Side-chain chemistry of a minibinder against a Paenibacillus acetyltransferase

A surface of strands and loops that mixes aromatic, aliphatic and charged groups poses a chemical problem: a binder must cover the greasy parts while compensating any polar group it strips of water. The target here was such a surface on a GNAT family N-acetyltransferase from Paenibacillus, and the binder was a helical protein of 76 residues. All structures and binding changes were computed, and none was confirmed by measurement.

Target sequence: MNFTAIFNREHMDTEDLIKVINHIFETDKNKQWYWYIDNENMSLLENYYFFGYIKLIGSHGQELIIGKYLLEYDHLISWKLFLLDEKITKQLREFCSRLRNISPYAIYLPSEYDFVNDVFEAQKWKDVLKKLHKDFGDPVSAIPSMFAQKDDHWHSDGYFIDEL

Starting binder: MSELEEIIEFLKEFKKEVESKPDGSKELKKLFFEMHEISKVIYEYLDDNDDDPELSDKIDDLIYEIQELFNEKLSN

In silico complex, binder last:
């Protein structure tokens, strides 16, 4: 069960969003981030329109998925470590804050929640929030590492909303 | 040979394959995407099967080495 962050992108044109992402990750200069293209005979934007998503692939199992309404950031770091290790919590939150110009908020949740990975049945930000509230109630309101240290229950039940 | 030792031997052979590809080549970039998926599978396995920290550390070190090799070979 790994760390996942969800961002709202629904208000941006996809071509503009790709430009912003290329700037944030310096994809033309930084050789640690590469766009994955499922059909090599298509441009990146054509790939997005054909498949409904595109991926930016980073080192150490990182990926950023651009869907219709949402961005999804996945990291191989365990959800338990995000909850329990203050240094890791801080590093992941700082990384996610680089996307503040795309989304003022991030949702943090474990990667095993089904609705997060369904890019073909695209869900809007509000629909994700409704489902999370239905399933788990209100978001955890404090810094994740402070609450998770005392209760193993938190590592598997709930979600966080972070203002970026 | 343990499962963790088998993973180590696989990563050593994968590293040799990466070394064999021309810098900046399309084939090297394809291996980079394959390594991304391989890393996911390995770390998912380690979540449930991390009973030998020394071998797990070797796996982490090998994955890091392969990633640094990609950074070097794809930077041109």
């Amino acid at each position: 069960m790994n760390f996942t962050a969800i961002f709202n992108r629904e208000h941006m044109d996809t071509e503009d969003l790709i430009k912003v992402i290329n700037h944030i990750f310096e994809t033309d200069k930084n050789k640690q981030w590469y766009w994955y293209i499922d059909n090599e005979n298509m441009s990146l934007l054509e790939n997005y329109y054909f498949f409904g998503y595109i991926k930016l692939i980073g080192s150490h199992g990182q990926e950023l998925i651009i869907g219709k309404y949402l961005l999804e950031y996945d990291h191989l770091i365990s959800w338990k470590l995000f909850l329990l290790d203050e240094k890791i919590t801080k590093q992941l939150r700082e990384f996610c804050s680089r996307l503040r110009n795309i989304s003022p908020y991030a949702i943090y949740l474990p990667s095993e929640y089904d609705f997060v990975n369904d890019v073909f049945e695209a869900q809007k930000w509000k629909d994700v929030l409704k489902k999370l509230h239905k399933d788990f109630g209100d978001p955890v309101s404090a810094i994740p590492s402070m609450f998770a240290q005392k209760d193993d229950h938190w590592h598997s039940d709930g979600y966080f909303i972070d203002e970026l | 040979m343990s499962e963790l030792e088998e993973i180590i031997e696989f990563l050593k052979e994968f590293k040799k394959e990466v070394e064999s590809k021309p810098d900046g080549s399309k084939e090297l970039k394809k291996l980079f995407f394959e390594m991304h998926e391989i890393s996911k599978v390995i770390y998912e396995y380690l979540d449930d099967n991390d009973d030998d920290p020394e071998l797990s550390d070797k796996i982490d070190d090998l994955i890091y080495e392969i990633q640094e090799l990609f950074n070097e070979k794809l930077s041109n």

In the starting model, the binder's second helix laid Phe32 and Phe33 against target Tyr34 and Ile57, while its His36 and Lys40 met target Glu63. The third helix reached target Gln32, Tyr34 and His60. Each step made replacements in the current lead, initially this design, and only predicted improvements were carried forward.

Step 1. The predicted effect of valine in place of Phe32 and arginine in place of Tyr43 was much weaker binding. Phe32 had covered target Tyr34, Ile57 and Gly58, and Tyr43 had rested on target Leu76. The variant could not be placed reliably, so lost aromatic packing was only a plausible cause.

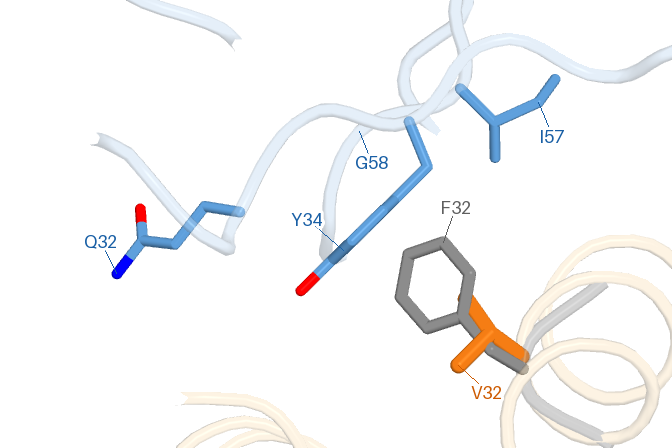
Valine (orange) in place of Phe32 (gray), overlaid on the earlier pose, with target Tyr34, Ile57 and Gly58 in blue. Here and below, any dashes link polar atoms that lie close in one sampled model; a bond that most other predictions lack is treated as absent in the text.

Step 2. By calculation, tyrosine in place of Phe33, methionine in place of Tyr64 and glutamine in place of Asn71 appeared to compromise binding severely. Phe33 had touched target Tyr34, Tyr36 and Ile57, while the other two had met target His60 and Gln32, respectively. No dependable complex emerged to explain the loss.

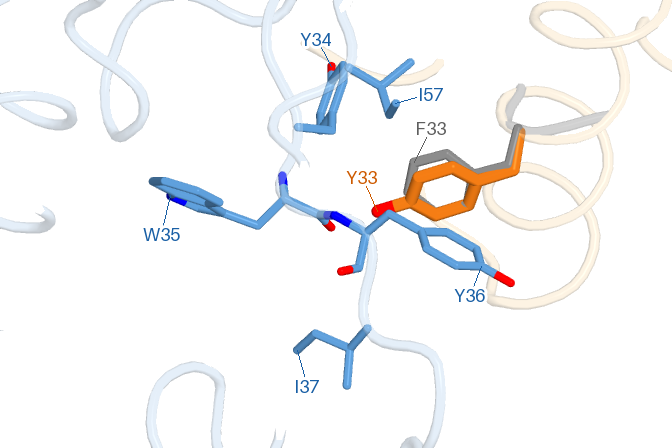
Tyrosine in place of Phe33, overlaid on the earlier pose, with target Tyr34, Tyr36 and Ile57.

Step 3. The variant with glutamine in place of Lys40, phenylalanine in place of Tyr43 and leucine in place of Tyr64 was predicted to bind far worse. Its geometry was uncertain. Neutral glutamine could not keep the salt bridge to target Glu63, but the side chains facing target Leu76 and His60 had changed too.

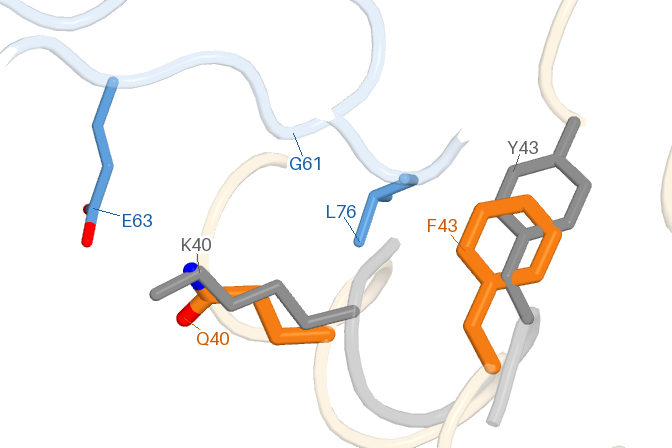
Glutamine in place of Lys40 and phenylalanine in place of Tyr43, with target Glu63 and Leu76.

Step 4. Given tyrosine in place of His36, the expected binding was greatly diminished. Histidine had nestled among target Ile57, Gly61 and Gln62 while hydrogen bonding to Glu63. No trustworthy arrangement was found, but the longer phenol presumably could not reproduce that combination of fit and polarity.

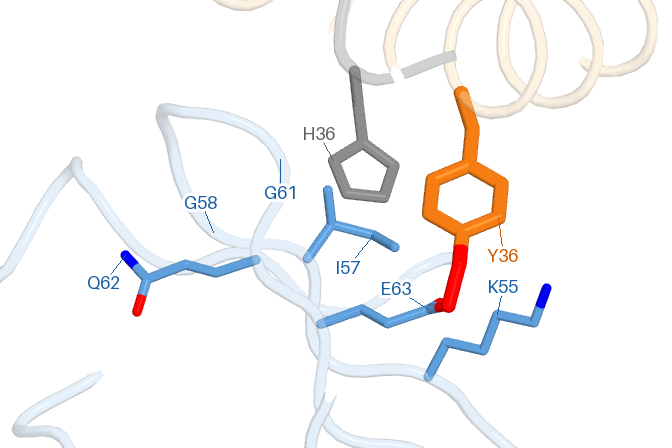
Tyrosine in place of His36, with target Ile57, Gly61, Gln62 and Glu63.

Step 5. Computed against the current lead, tryptophan in place of Phe32 was negative for binding. Where the larger ring sat remained unclear. In this version of the binder, it may have been hard to accommodate against target Tyr34, Ile57 and Gly58.

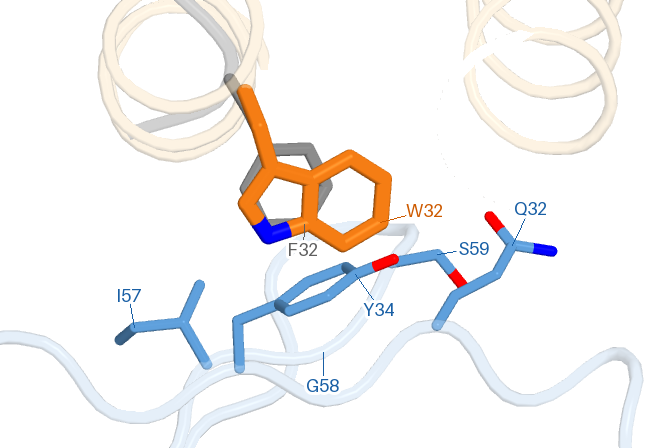
Tryptophan in place of Phe32, with target Tyr34, Ile57 and Gly58.

Step 6. Introducing glutamine in place of Phe33 gave a steep decline in predicted binding. Although the new contacts were unresolved, a flexible polar amide was probably a poor substitute for a ring against target Tyr34, Tyr36 and Ile57.

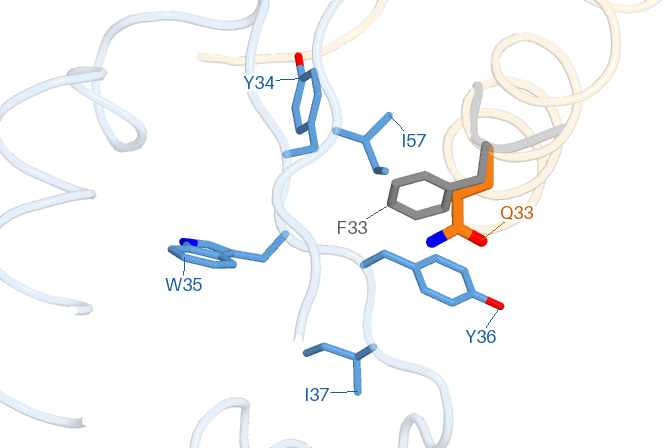
Glutamine in place of Phe33, overlaid on the earlier pose, with target Tyr34, Tyr36 and Ile57.

Step 7. The expected effect of tyrosine in place of Lys40 and valine in place of Leu74 was much weaker binding. The pair removed the charge facing target Glu63 and shortened the side chain lying on target Tyr34. No reliable structure resulted, and the effects could not be separated.

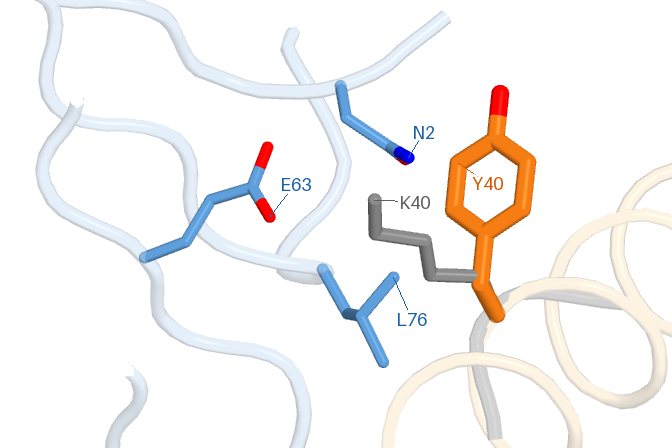
Tyrosine in place of Lys40, overlaid on the earlier pose, with target Glu63 and Leu76.

Step 8. In the prediction, glutamine in place of Asp47 appeared roughly neutral. Aspartate, late in the second helix, had only grazed target Met1, whereas glutamine hydrogen bonded to that residue's backbone and to target Asn2. Such bonds may merely have replaced bonds to water.

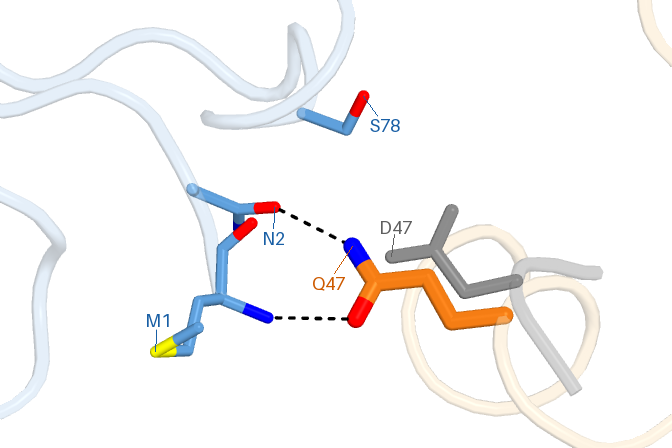
Glutamine in place of Asp47, with target Met1 and Asn2.

Step 9. The variant with glutamate in place of Asp47 and tryptophan in place of Gln67 was predicted to bind better and became the current lead. Glu47 hydrogen bonded to the backbone of target Met1, despite approaching the like charge of target Glu112. Trp67 covered target Ser59 as well as His60, which glutamine had already touched. Either replacement could have supplied the gain.

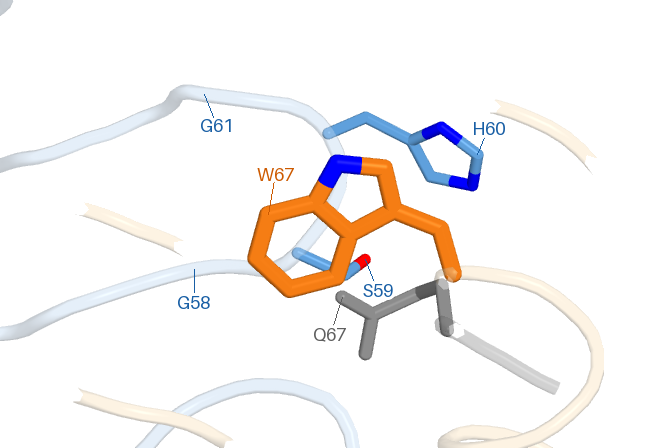
Tryptophan in place of Gln67, with target Ser59 and His60.

Step 10. Given isoleucine in place of Asn71, the expected binding was improved, and the replacement was kept. This third-helix position retained its contact with target Gln32 and now reached Ser59 too. A branched hydrocarbon probably packed there without the cost of dehydrating an amide.

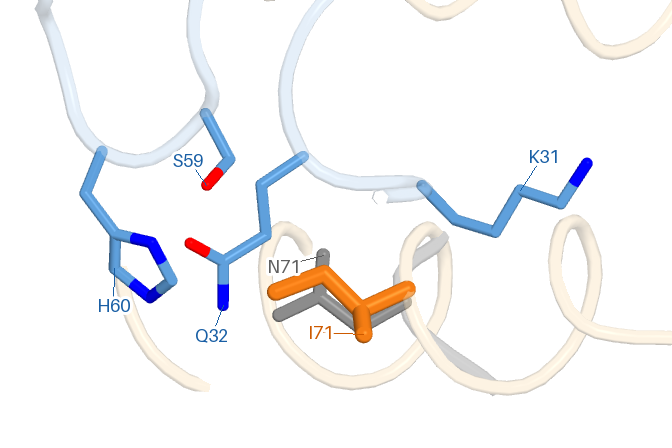
Isoleucine in place of Asn71, with target Gln32 and Ser59.

Step 11. Computed against the current lead, tryptophan in place of Lys40 was about flat for binding and was not kept. The salt bridge to target Glu63 disappeared, as did the like-charge approach to Lys55. The indole still touched target Leu76, added Asn2, Asp74 and His75, and hydrogen bonded to the Gly61 backbone. Gains and losses apparently cancelled.

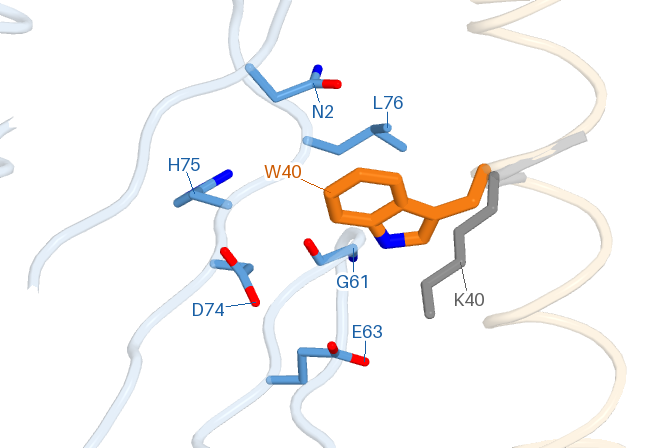
Tryptophan in place of Lys40, with target Asn2, Gly61, Glu63 and Leu76.

Step 12. Introducing leucine in place of each of Tyr43, Tyr64 and Glu68 gave a large decline in modelled binding. Position 43 shifted from target Ile77 to Leu76. Leu64 scarcely reached target His60, and Leu68 lost glutamate's hydrogen bond to it, so loosening the hold on that histidine may have contributed.

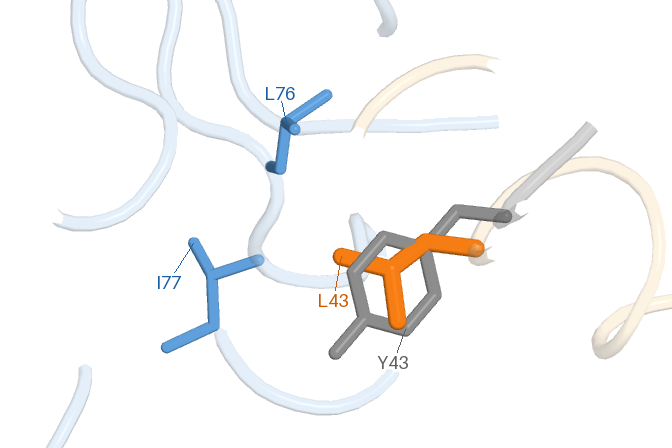
Leucine in place of Tyr43, with target Leu76 and Ile77.

Step 13. Much weaker binding was the predicted effect of tyrosine in place of Phe32, asparagine in place of Asp52 and aspartate in place of Ile71. Tyr32 hydrogen bonded to the backbone of target Gln32 and Ser59, and Asp71 traded packing for a hydrogen bond to Ser59. Loop position 52 made no lasting contact. Burying polar groups perhaps cost more than these bonds repaid.

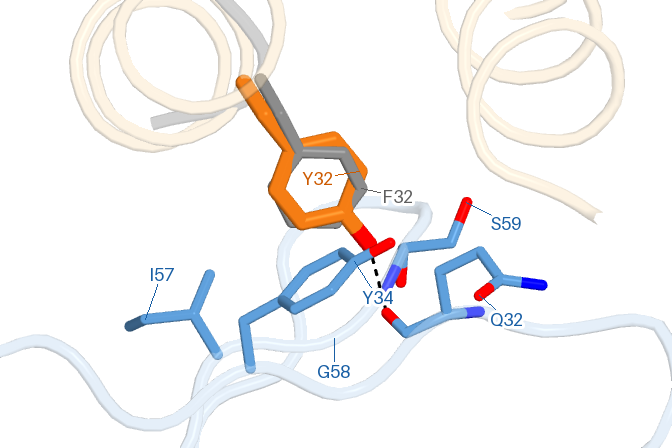
Tyrosine in place of Phe32, with target Gln32, Tyr34 and Ser59.

Step 14. By calculation, lysine in place of Trp67, arginine in place of Ile71 and tryptophan in place of Leu74 appeared to compromise binding severely. The binder found no convincing position. Charged chains probably substituted poorly for the nonpolar surfaces against target Gln32, Ser59 and His60, though added bulk beside target Tyr34 may also have mattered.

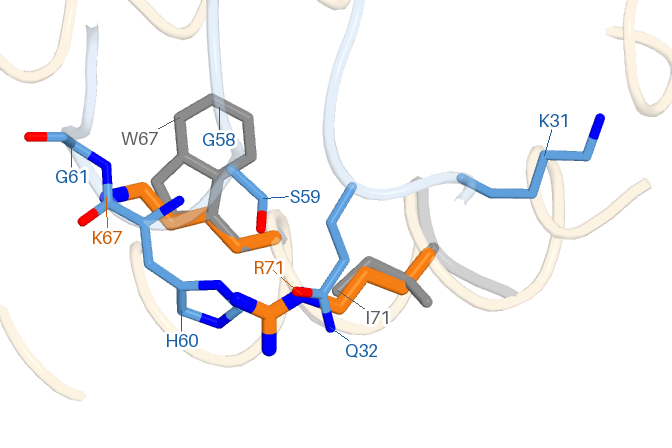
Lysine in place of Trp67 and arginine in place of Ile71, overlaid on the earlier pose, with target Gln32, Ser59 and His60.

Step 15. The variant with only tryptophan in place of Leu74 was predicted to bind worse. Tryptophan kept leucine's contact with target Tyr34, added a hydrogen bond to it and reached target Lys31. These richer contacts did not explain the decline.

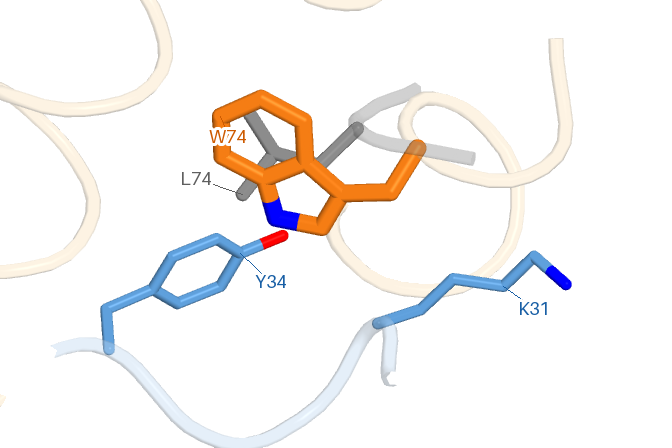
Tryptophan in place of Leu74, with target Lys31 and Tyr34.

Step 16. Given phenylalanine in place of His36, arginine in place of Glu68 and glycine in place of Ser75, the expected binding was greatly diminished. His36 and Glu68 had hydrogen bonded to target Glu63 and His60, respectively, while Ser75 had only brushed target Lys31. Disrupting those bonds was a reasonable suspect, but the new complex was too uncertain to tell.

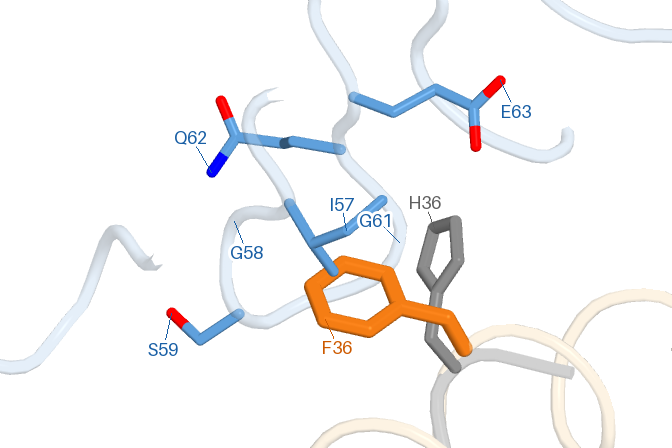
Phenylalanine in place of His36, overlaid on the earlier pose, with target Ile57 and Glu63.

Step 17. Computed against the current lead, tryptophan in place of Phe32, proline in place of Asp50 and asparagine in place of Asp52 were positive for binding, and all were kept. Trp32 preserved phenylalanine's contacts, added target Gln32 and hydrogen bonded to the backbone of target Ile57. Neither loop residue steadily touched the target. The contrast with step 5 suggested that tryptophan's effect depended on the loop changes or on the replacements adopted earlier.

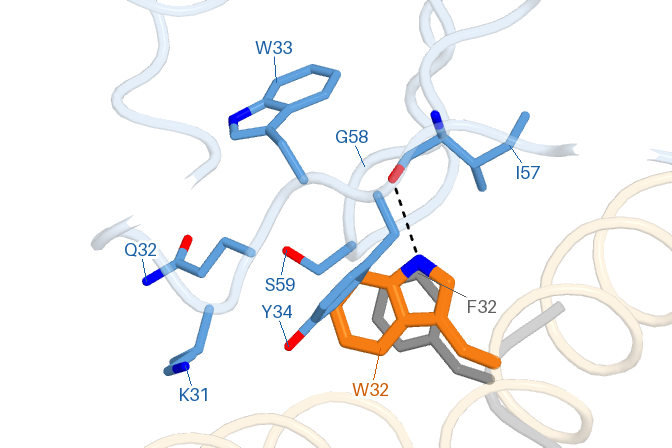
Tryptophan in place of Phe32, with target Gln32, Tyr34, Ile57 and Ser59.

Step 18. Introducing tyrosine in place of Trp32 and asparagine in place of Ile71 gave a sharp decline in predicted binding. Tyrosine hydrogen bonded to the target backbone at Gln32 and Ser59 instead of Ile57, and lost packing against Gly58 and Ser59. Asparagine also exchanged packing on target Ser59 for a hydrogen bond, apparently a poor trade overall.

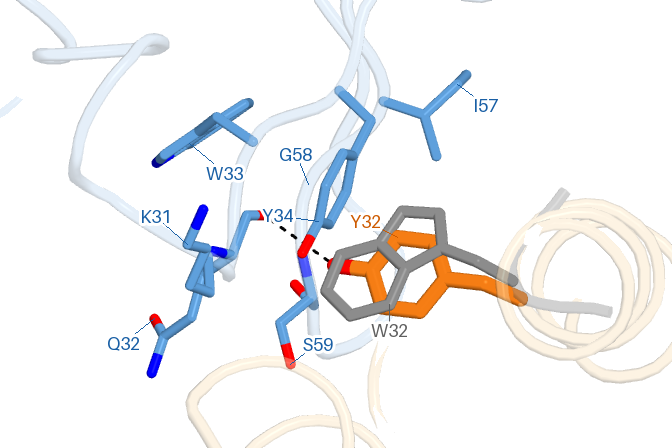
Tyrosine in place of Trp32, with target Gln32, Ile57, Gly58 and Ser59.

Step 19. Much weaker binding was the computed effect of leucine in place of Trp32, glutamine in place of Trp67 and asparagine in place of Ile71. All the outgoing side chains had pressed on target Ser59. No credible complex was obtained, perhaps because so much nonpolar surface vanished together.

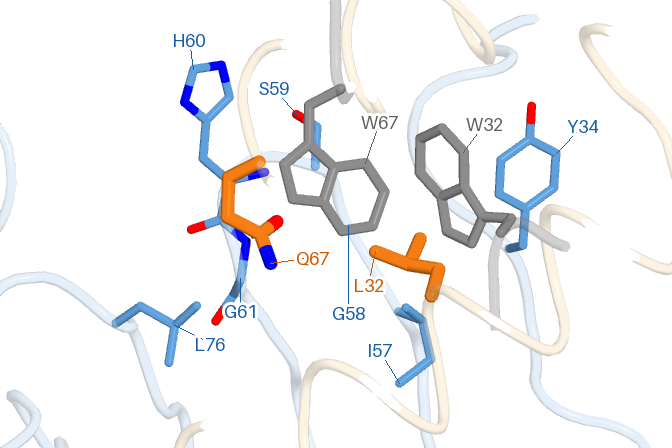
Leucine in place of Trp32 and glutamine in place of Trp67, with target Tyr34, Ser59 and His60.

The best design came from step 17 and carried Trp32, Glu47, Pro50, Asn52, Trp67 and Ile71. It was predicted to bind far better than the start, with a confidently modelled interface.

Final binder: MSELEEIIEFLKEFKKEVESKPDGSKELKKLWFEMHEISKVIYEYLEDNPDNPELSDKIDDLIYEIWELFIEKLSN

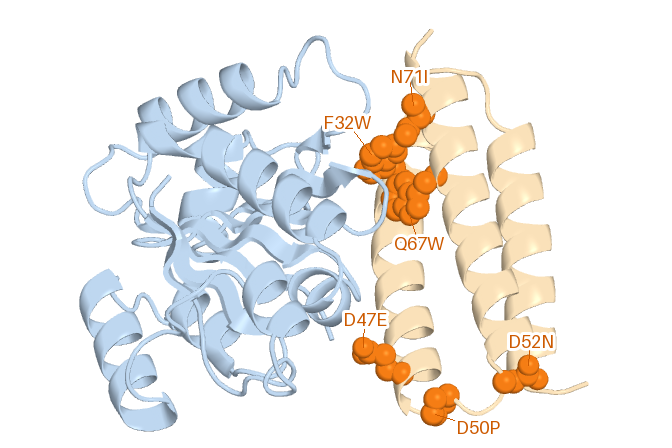
The final complex, with the target pale blue, the binder pale orange and side chains differing from the start as orange spheres.

The predictions favored an aromatic core against target Tyr34 and Ile57, with phenylalanine at binder position 33 and, in the final context, tryptophan at 32. Beside it they favored His36, hydrogen bonded to target Glu63, and the moderately sized Leu74. Around target Ser59 and His60, the preferred set was nonpolar Ile71, aromatic Tyr64 and Trp67, and hydrogen-bonding Glu68, although only isoleucine was tested alone. Binder Tyr43 covered target Leu76 and Ile77, position 40 accepted lysine or tryptophan, and position 47 tolerated an acid or an amide. The predictions disfavored designs with polar replacements at 33 or 71, tyrosine or aliphatic residues at 32, larger rings at 36, or tryptophan at 74, and extra hydrogen bonds were no guarantee of a gain.